# Designing a minibinder against inorganic pyrophosphatase

The binder covers a patch of inorganic pyrophosphatase, from a Flavobacteriales bacterium, that includes an acidic loop, nearby strands and the end of the last helix.

Target sequence: MSSFSPYHLKLVDENFPYKIPAYIEVSKNSRFKYEWDDKLNTLVLDRILHSSVVYPYNYGFFPQTLCDDGDPLDVLVMCDGELLPGSVVFVRPICYMIMEDEKGQDEKVLAVVDKDPRLNEIETMNDIPKHIIHEITNFFETYKILEKDKWVKVGDWKNKEETLQLIRDSNETYKQNL

Starting binder, 70 residues: QNYTKDDKYKMGRVYRATRLLFKLARQAMASGSEKDFAKVAWNYARILKLAEGSEPAQQLFRDMLADFLQ

Predicted starting complex, target first:
């Protein structure tokens, strides 16, 4: 029996990792955290954020990646609008932040939608207004503050080359653990 | 103890990857399959590489292994 899984969505663009697909789970401005459930073969509502915050950008993961904890590599996707949960968009990775939470170390990539001409001049983190970086940092440090025994501390933001290498490494880990 | 930023980063990665290793090890012991044991071996080698350049990260891995094998 064959079924679709966005965890295994095959990359069709020869520009890996400079332009890669991202699977969207959460729209910009949403407080509804959907996650892909591979057993149910659909997006399932994991939780509704407990405070008066919303995701500042569209959020999902890179198919065919595997991080230290066995989950796909997460990504925030900048564009001027709300992307549909369950959609796939091609993105250009820009930077990533390191964070810690109660479950250990985690990484979040920040990328821009490839097809939005308003973002064509964004190549590196230096091209992103600093307040956007601050807003993302603040969101992750606070979005779980009302949840029992949960916390987040955001660490360093890493540059584009480090981000591309993180993506390469997580793709290699994925391939080795099929 | 005063860990550098690099030590803390590597220790965090080693910790998470080692927990995954233990899950994979339990799965391999239950299944007995060569494929599952190959995943364990690959992940063990990856953790050694993640810890390179950081004695605290290497010591963390050794301590976690000792605890798991008891």
């Amino acid at each position: 029996m064959s079924s679709f899984s966005p965890y295994h969505l095959k990359l069709v663009d020869e520009n890996f990792p400079y332009k890669i697909p991202a699977y969207i789970e959460v729209s910009k401005n949403s407080r509804f955290k959907y996650e892909w459930d591979d057993k149910l073969n659909t997006l399932v509502l994991d939780r509704i954020l407990h405070s008066s915050v919303v995701y500042p950008y569209n959020y999902g993961f890179f198919p065919q990646t595997l991080c230290d904890d066995g989950d796909p590599l997460d990504v925030l996707v900048m564009c001027d609008g709300e992307l549909l949960p369950g959609s796939v968009v091609f993105v250009r990775p820009i930077c990533y932040m390191i964070m810690e939470d109660e479950k250990g170390q985690d990484e979040k990539v920040l990328a821009v939608v490839d097809k939005d001409p308003r973002l064509n001049e964004i190549e590196t983190m230096n091209d992103i207004p600093k307040h956007i970086i601050h807003e993302i940092t603040n969101f992750f440090e606070t979005y779980k503050i009302l949840e029992k025994d949960k916390w987040v501390k955001v660490g360093d933001w890493k540059n584009k080359e480090e981000t591309l290498q993180l993506i390469r490494d997580s793709n290699e880990t994925y391939k080795q653990n099929l | 103890q005063n860990y550098t930023k690099d030590d803390k980063y590597k220790m965090g990665r080693v910790y998470r990857a080692t927990r995954l290793l233990f899950k994979l090890a339990r799965q391999a012991m239950a299944s007995g399959s060569e494929k599952d044991f190959a995943k364990v071996a690959w992940n063990y080698a990856r953790i050694l590489k993640l810890a390179e350049g950081s004695e605290p990260a290497q010591q963390l891995f050794r301590d976690m292994l000792a605890d798991f094998l008891q």

The target's acidic loop runs from L66 to G70 and holds D68 and D69. Its strands carry I98, Q105 and D156, and its last helix carries T173, Q176 and N177. The binder meets this surface with its first and second helices.

Every statement about binding here comes from a prediction, and the structures too are computed rather than measured. Each round makes one or more swaps in the binder and compares the result with the reference, the best design so far.

## Round 1

Problem: Does swapping W to Y at position 42 leave predicted binding unchanged?

Solution: No, predicted binding goes down. In the reference, W42 on the second helix rests against the target's T173 and Q176. With tyrosine, the binder cannot be placed reliably. The smaller ring may cover that helix less well. The starting design remains the reference.

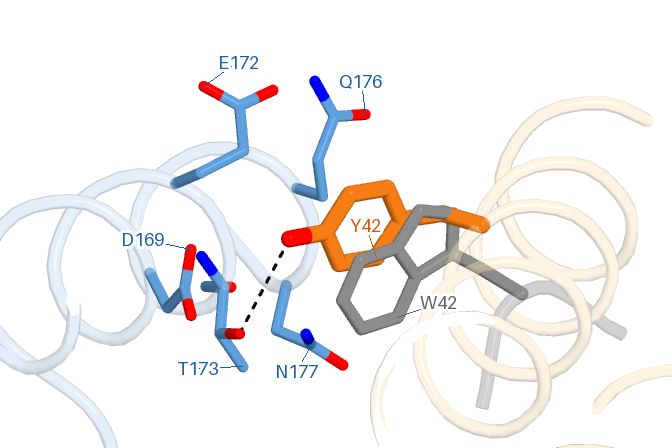
W to Y at position 42, with the old side chain gray, the new one orange, and target residues including T173, Q176 and N177 blue. Dashes in these pictures mark polar contacts in a single prediction; some don't hold up in repeat predictions, and the text doesn't count them.

## Round 2

Problem: A variant has K to E at position 5, W to K at position 42 and D to E at position 67. Pick the word for its predicted binding: stronger or weaker?

Solution: Much weaker, and the swaps are dropped. In the reference, K5 only grazes the target's D156, W42 lies against the target helix, and D67 on the third helix makes no lasting contact. The variant has no dependable placement. Losing the ring is a plausible cause, but this round cannot separate the swaps.

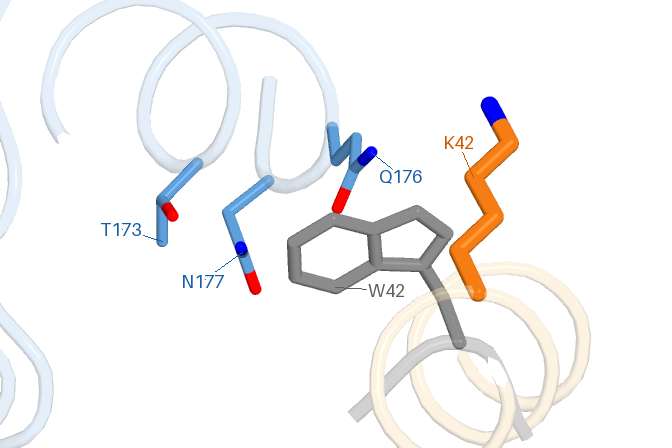
W to K at position 42, beside target residues T173, Q176 and N177.

## Round 3

Problem: The claim is that W to K at position 42, on its own, makes a better predicted binder than the reference. Agree or disagree?

Solution: Disagree; it is predicted to bind far worse and is discarded. This swap alone is enough to leave the binder's placement uncertain. A flexible, charged lysine probably cannot replace the broad face that tryptophan offers the target's T173 and Q176.

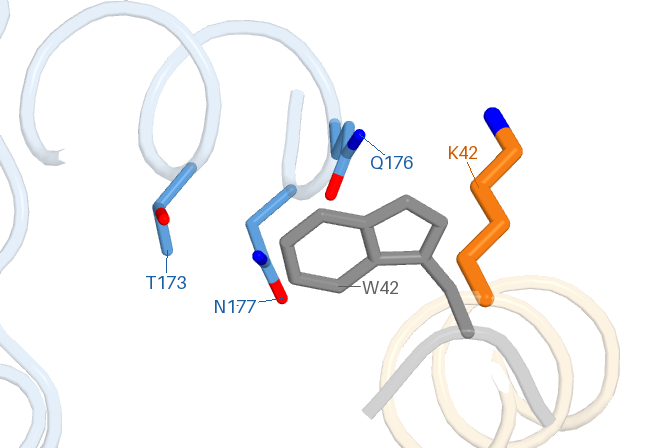
W to K at position 42, with the target's T173, Q176 and N177.

## Round 4

Problem: If I introduce R to T at position 16, does predicted binding go down?

Solution: No, it goes up, and this variant becomes the reference. On the first helix, R16 lies across the target's D68, D69 and G104 to D106, forming salt bridges with D69 and D106 and a hydrogen bond to the Q105 backbone. T16 touches only D68 and D69. Elsewhere, the binder's Y9 gains contact with Q105, while its R13 stops pressing against D68 but keeps their salt bridge.

The lost contacts do not explain an improvement. Perhaps a compact side chain lets the helix settle more comfortably.

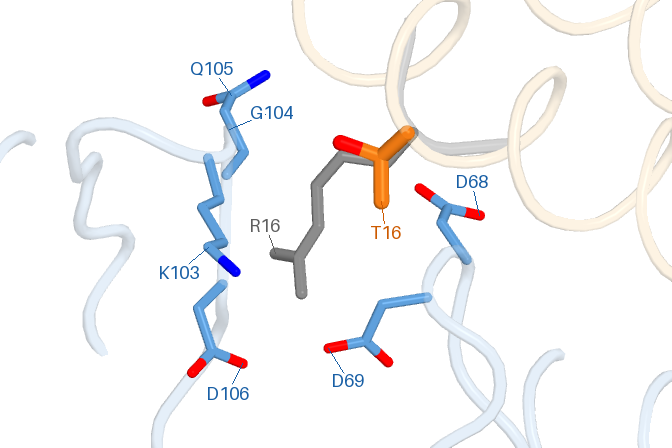
R to T at position 16, among the target's D68, D69, Q105 and D106.

## Round 5

Problem: How is predicted binding affected by R to Y at position 13, L to I at position 20 and N to L at position 43?

Solution: Very negatively, so the reference stays. There, R13 pairs with the target's D68, L20 touches G70, and N43 hydrogen-bonds to N177. The variant's contacts cannot be trusted. Tyrosine lacks arginine's charge, isoleucine branches closer to the backbone, and leucine's side chain cannot hydrogen-bond. Any of these might contribute.

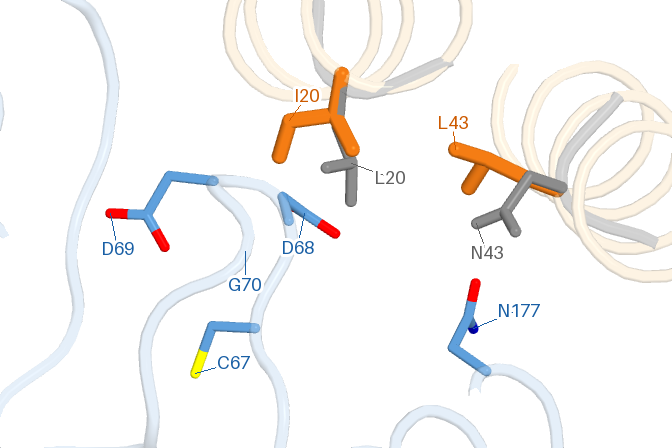
L to I at position 20 and N to L at position 43, laid onto the earlier design's pose near the target's G70 and N177.

## Round 6

Problem: Does T to E at position 16 leave predicted binding unchanged?

Solution: No, predicted binding falls sharply, and threonine stays. T16 sits against the target's D68 and D69, whereas the glutamate variant finds no convincing placement. A likely reason is repulsion between the new negative charge and those aspartates.

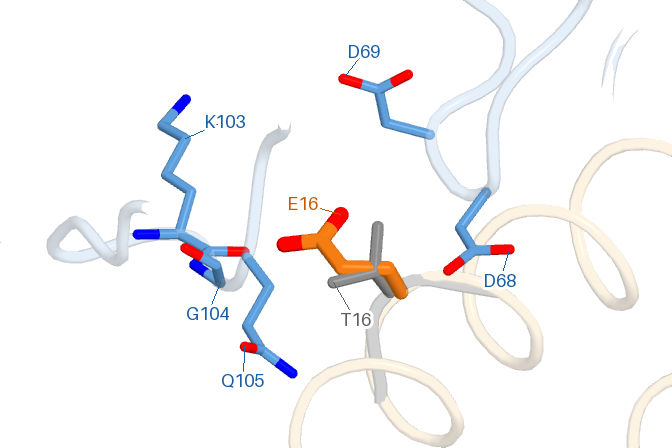
T to E at position 16, laid onto the earlier design's pose near the target's D68, D69 and Q105.

## Round 7

Problem: A variant combines A to M at position 17, L to W at position 20 and W to Y at position 42. Is its predicted binding stronger or weaker?

Solution: Stronger, and all three swaps enter the reference. Where L20 touches only the target's G70, W20 spans L66, D69 and G70 in the loop and T173 and N177 in the helix. M17 rests on D68, as alanine does, and Y42 keeps Q176 but loses T173. The binder's Y15 gains contact with G104, while its Y9 leaves Q105 and its K39 leaves N177.

W20 may take over the covering of T173, which would explain why the tyrosine that hurts in round 1 is tolerated here. No swap is tested alone, however.

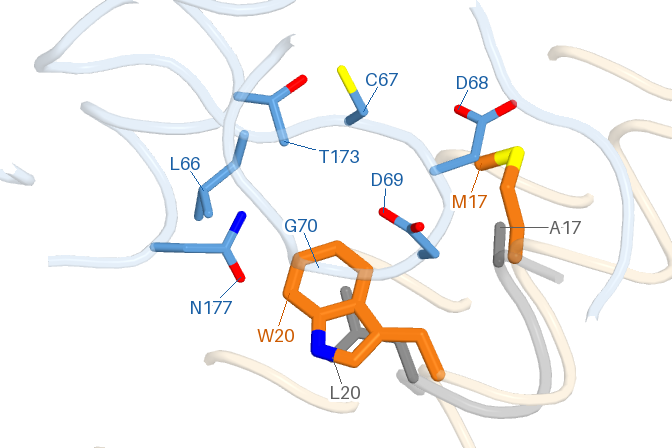
L to W at position 20 and A to M at position 17, with the target's L66 to G70, T173 and N177.

## Round 8

Problem: The claim is that L to V at position 50 makes a better predicted binder than the reference. Agree or disagree?

Solution: Agree, it is predicted to bind better and becomes the reference. Neither residue at this second-helix position makes steady contact with the target. Yet the binder's Y9 regains the target's Q105, and its K39 gains a hydrogen bond to the N177 backbone. The effect is presumably indirect, perhaps a shift in how the binder's helices fit together.

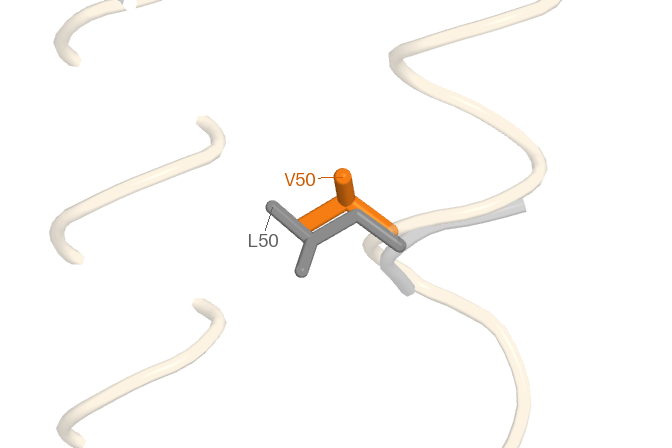
L to V at position 50, with no target residue near enough to draw.

## Round 9

Problem: If I introduce G to Y at position 12, R to H at position 13 and K to N at position 39, does predicted binding go down?

Solution: Yes, it drops steeply, and none is kept. In the reference, G12 just brushes the target's Q105, R13 forms a salt bridge with D68, and K39 lies along N177 and bonds to its backbone. No reliable arrangement emerges for the variant. Crowding at position 12, lost charge at 13 and shorter reach at 39 are all possible causes.

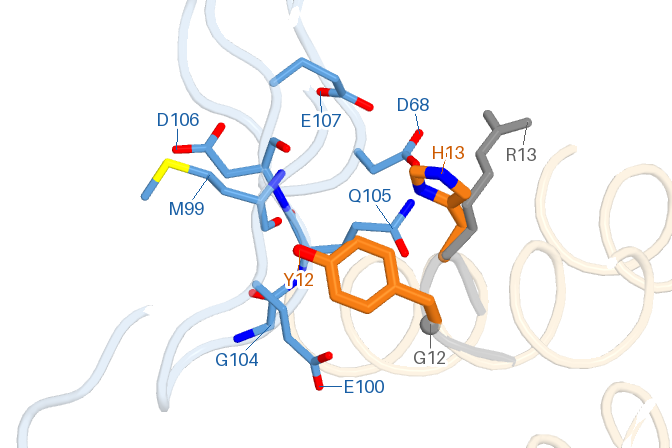
R to H at position 13 and G to Y at position 12, laid onto the earlier design's pose near the target's D68 and Q105.

## Round 10

Problem: How is predicted binding affected by K to E at position 5?

Solution: It isn't, really, and the reference keeps lysine. K5, early in the first helix, now forms a salt bridge with the target's D156, while E5 makes no lasting contact. That bridge seems to contribute little, as is common for charge pairs exposed to water.

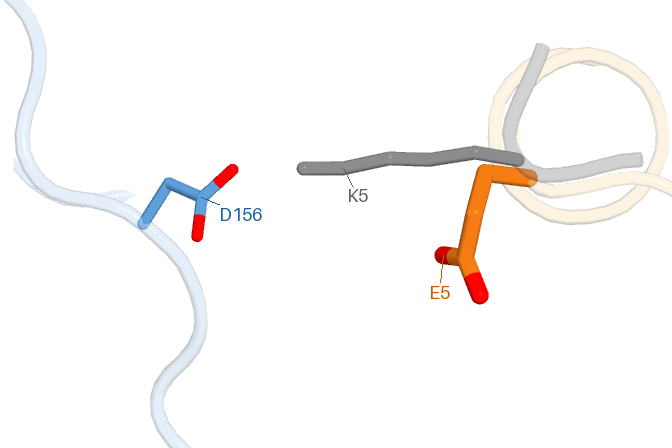
K to E at position 5, near the target's D156.

## Round 11

Problem: Do M to Q at position 17, K to R at position 39 and Y to Q at position 42 leave predicted binding unchanged?

Solution: No, predicted binding goes far down, so the reference stands. Q17 keeps methionine's contact with the target's D68 and adds a hydrogen bond, and R39 preserves lysine's contacts with N177. But Q42 only skims Q176, where tyrosine rests against it, and the binder's W20 loses T173. Poorer coverage of the target helix would fit rounds 1 and 3, though no single swap can be blamed.

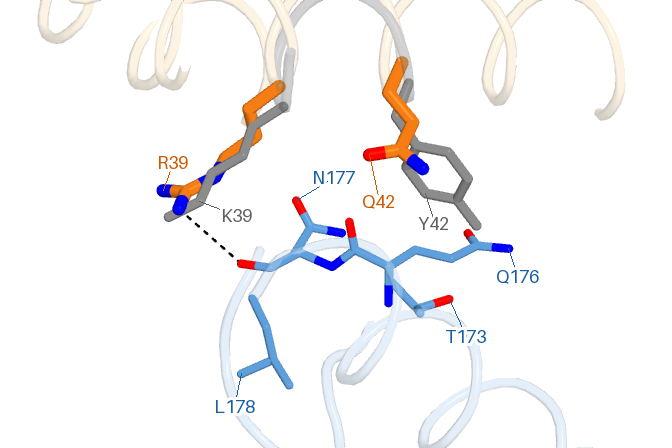
K to R at position 39 and Y to Q at position 42, with the target's T173, Q176, N177 and L178.

## Round 12

Problem: Pick the word for predicted binding after T to L at position 16: stronger or weaker?

Solution: Weaker, so threonine stays. In the current reference, T16 touches the target's D68 and D69 and also hydrogen-bonds to the Q105 backbone. With leucine the binder docks differently, placing L16 against L66, G70, T173 and N177, much of the patch W20 otherwise occupies. A larger, purely hydrophobic side chain probably suits the original polar site poorly.

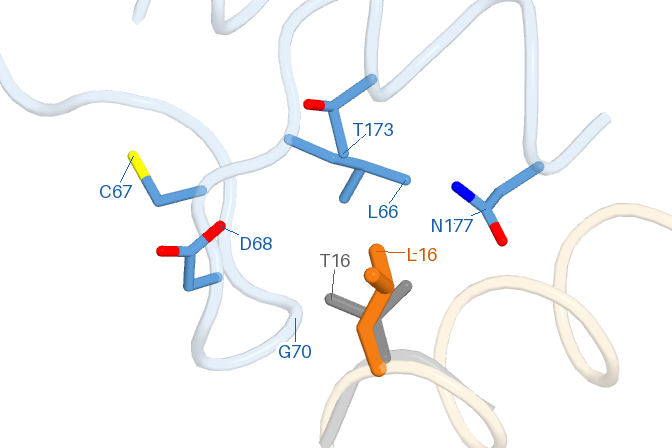
T to L at position 16, with the old binder laid onto the new pose near the target's L66, G70, T173 and N177.

## Round 13

Problem: The claim is that T to D at position 16, M to H at position 17 and R to E at position 19 together improve predicted binding. Agree or disagree?

Solution: Disagree; the variant is predicted to bind far worse and is set aside. In the reference, T16 and M17 meet the acidic loop, and R19 hydrogen-bonds to the target's K103 backbone. Where the variant sits is uncertain. Added negative charge near the target's D68 and D69 would echo round 6, but the swaps' shares are unknown.

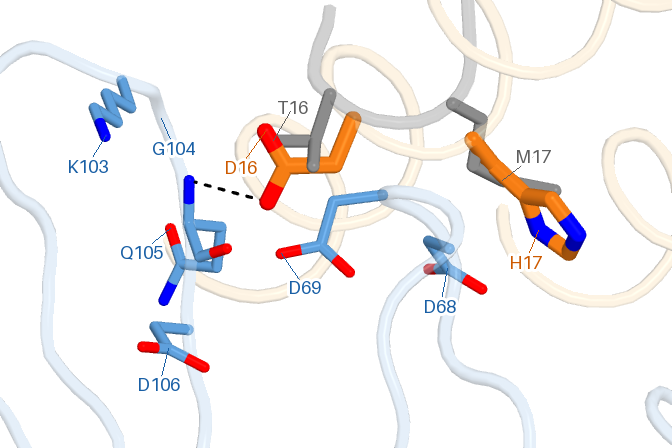
T to D at position 16 and M to H at position 17, beside the target's D68, D69 and K103 to D106.

## Round 14

Problem: If I introduce W to H at position 20, does predicted binding go down?

Solution: Yes, it drops, and tryptophan stays. H20 retains the target's D69 and G70 but loses L66, T173 and N177. The smaller, more polar ring apparently cannot span loop and helix, which suggests that tryptophan's breadth matters.

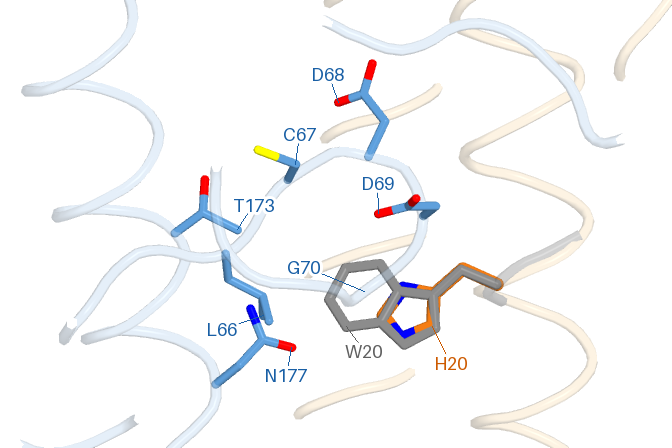
W to H at position 20, with the target's L66 to G70, T173 and N177.

## Round 15

Problem: How is predicted binding affected by R to G at position 19?

Solution: Hardly at all, and the reference keeps arginine. R19 on the first helix hydrogen-bonds to the target's K103 backbone, while glycine has no steady contact. That bond appears dispensable.

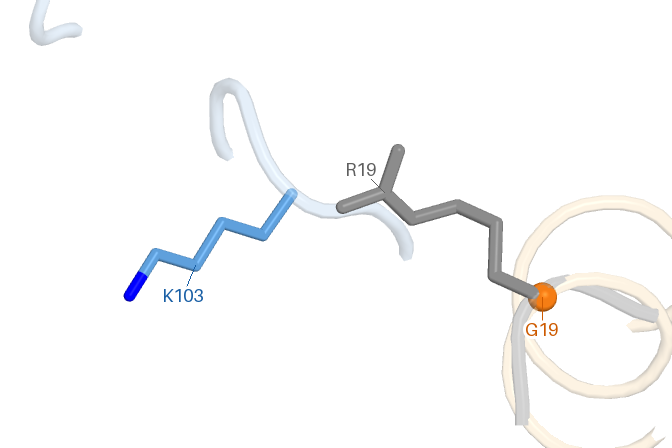
R to G at position 19, near the target's K103.

## The best design

The best design is the reference from round 8, predicted to bind far better than the start. It carries R to T at position 16, A to M at position 17, L to W at position 20, W to Y at position 42 and L to V at position 50.

Final sequence: QNYTKDDKYKMGRVYTMTRWLFKLARQAMASGSEKDFAKVAYNYARILKVAEGSEPAQQLFRDMLADFLQ

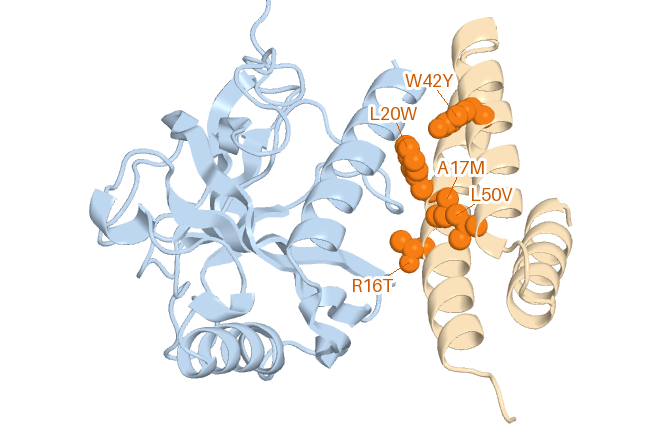
The whole final complex, with the target pale blue, the binder pale orange and side chains that differ from the start as orange spheres.

## What this target wants

The predictions favor a broad aromatic side chain at binder position 20, where tryptophan spans the target's acidic loop and last helix. They also favor a ring at position 42, against the target's Q176. Tryptophan beats tyrosine and lysine there in the starting design, while tyrosine serves alongside M17 and W20.

At position 16, they favor small, neutral, polar threonine over arginine, leucine and especially glutamate. Around the target's D68, the best design places M17 and the positively charged R13 and R46, while its K39 and N43 hydrogen-bond to the target's N177. The binder's Y9 rests on I98 and Q105, and its Y15 on G104. None of these supporting residues is tested alone. Valine is preferred to leucine at position 50, despite making no steady contact.

The contacts made by the binder's K5 and R19 seem to matter little. What the predictions disfavor is negative charge facing the acidic loop, and smaller or more polar side chains that leave the target's last helix less covered.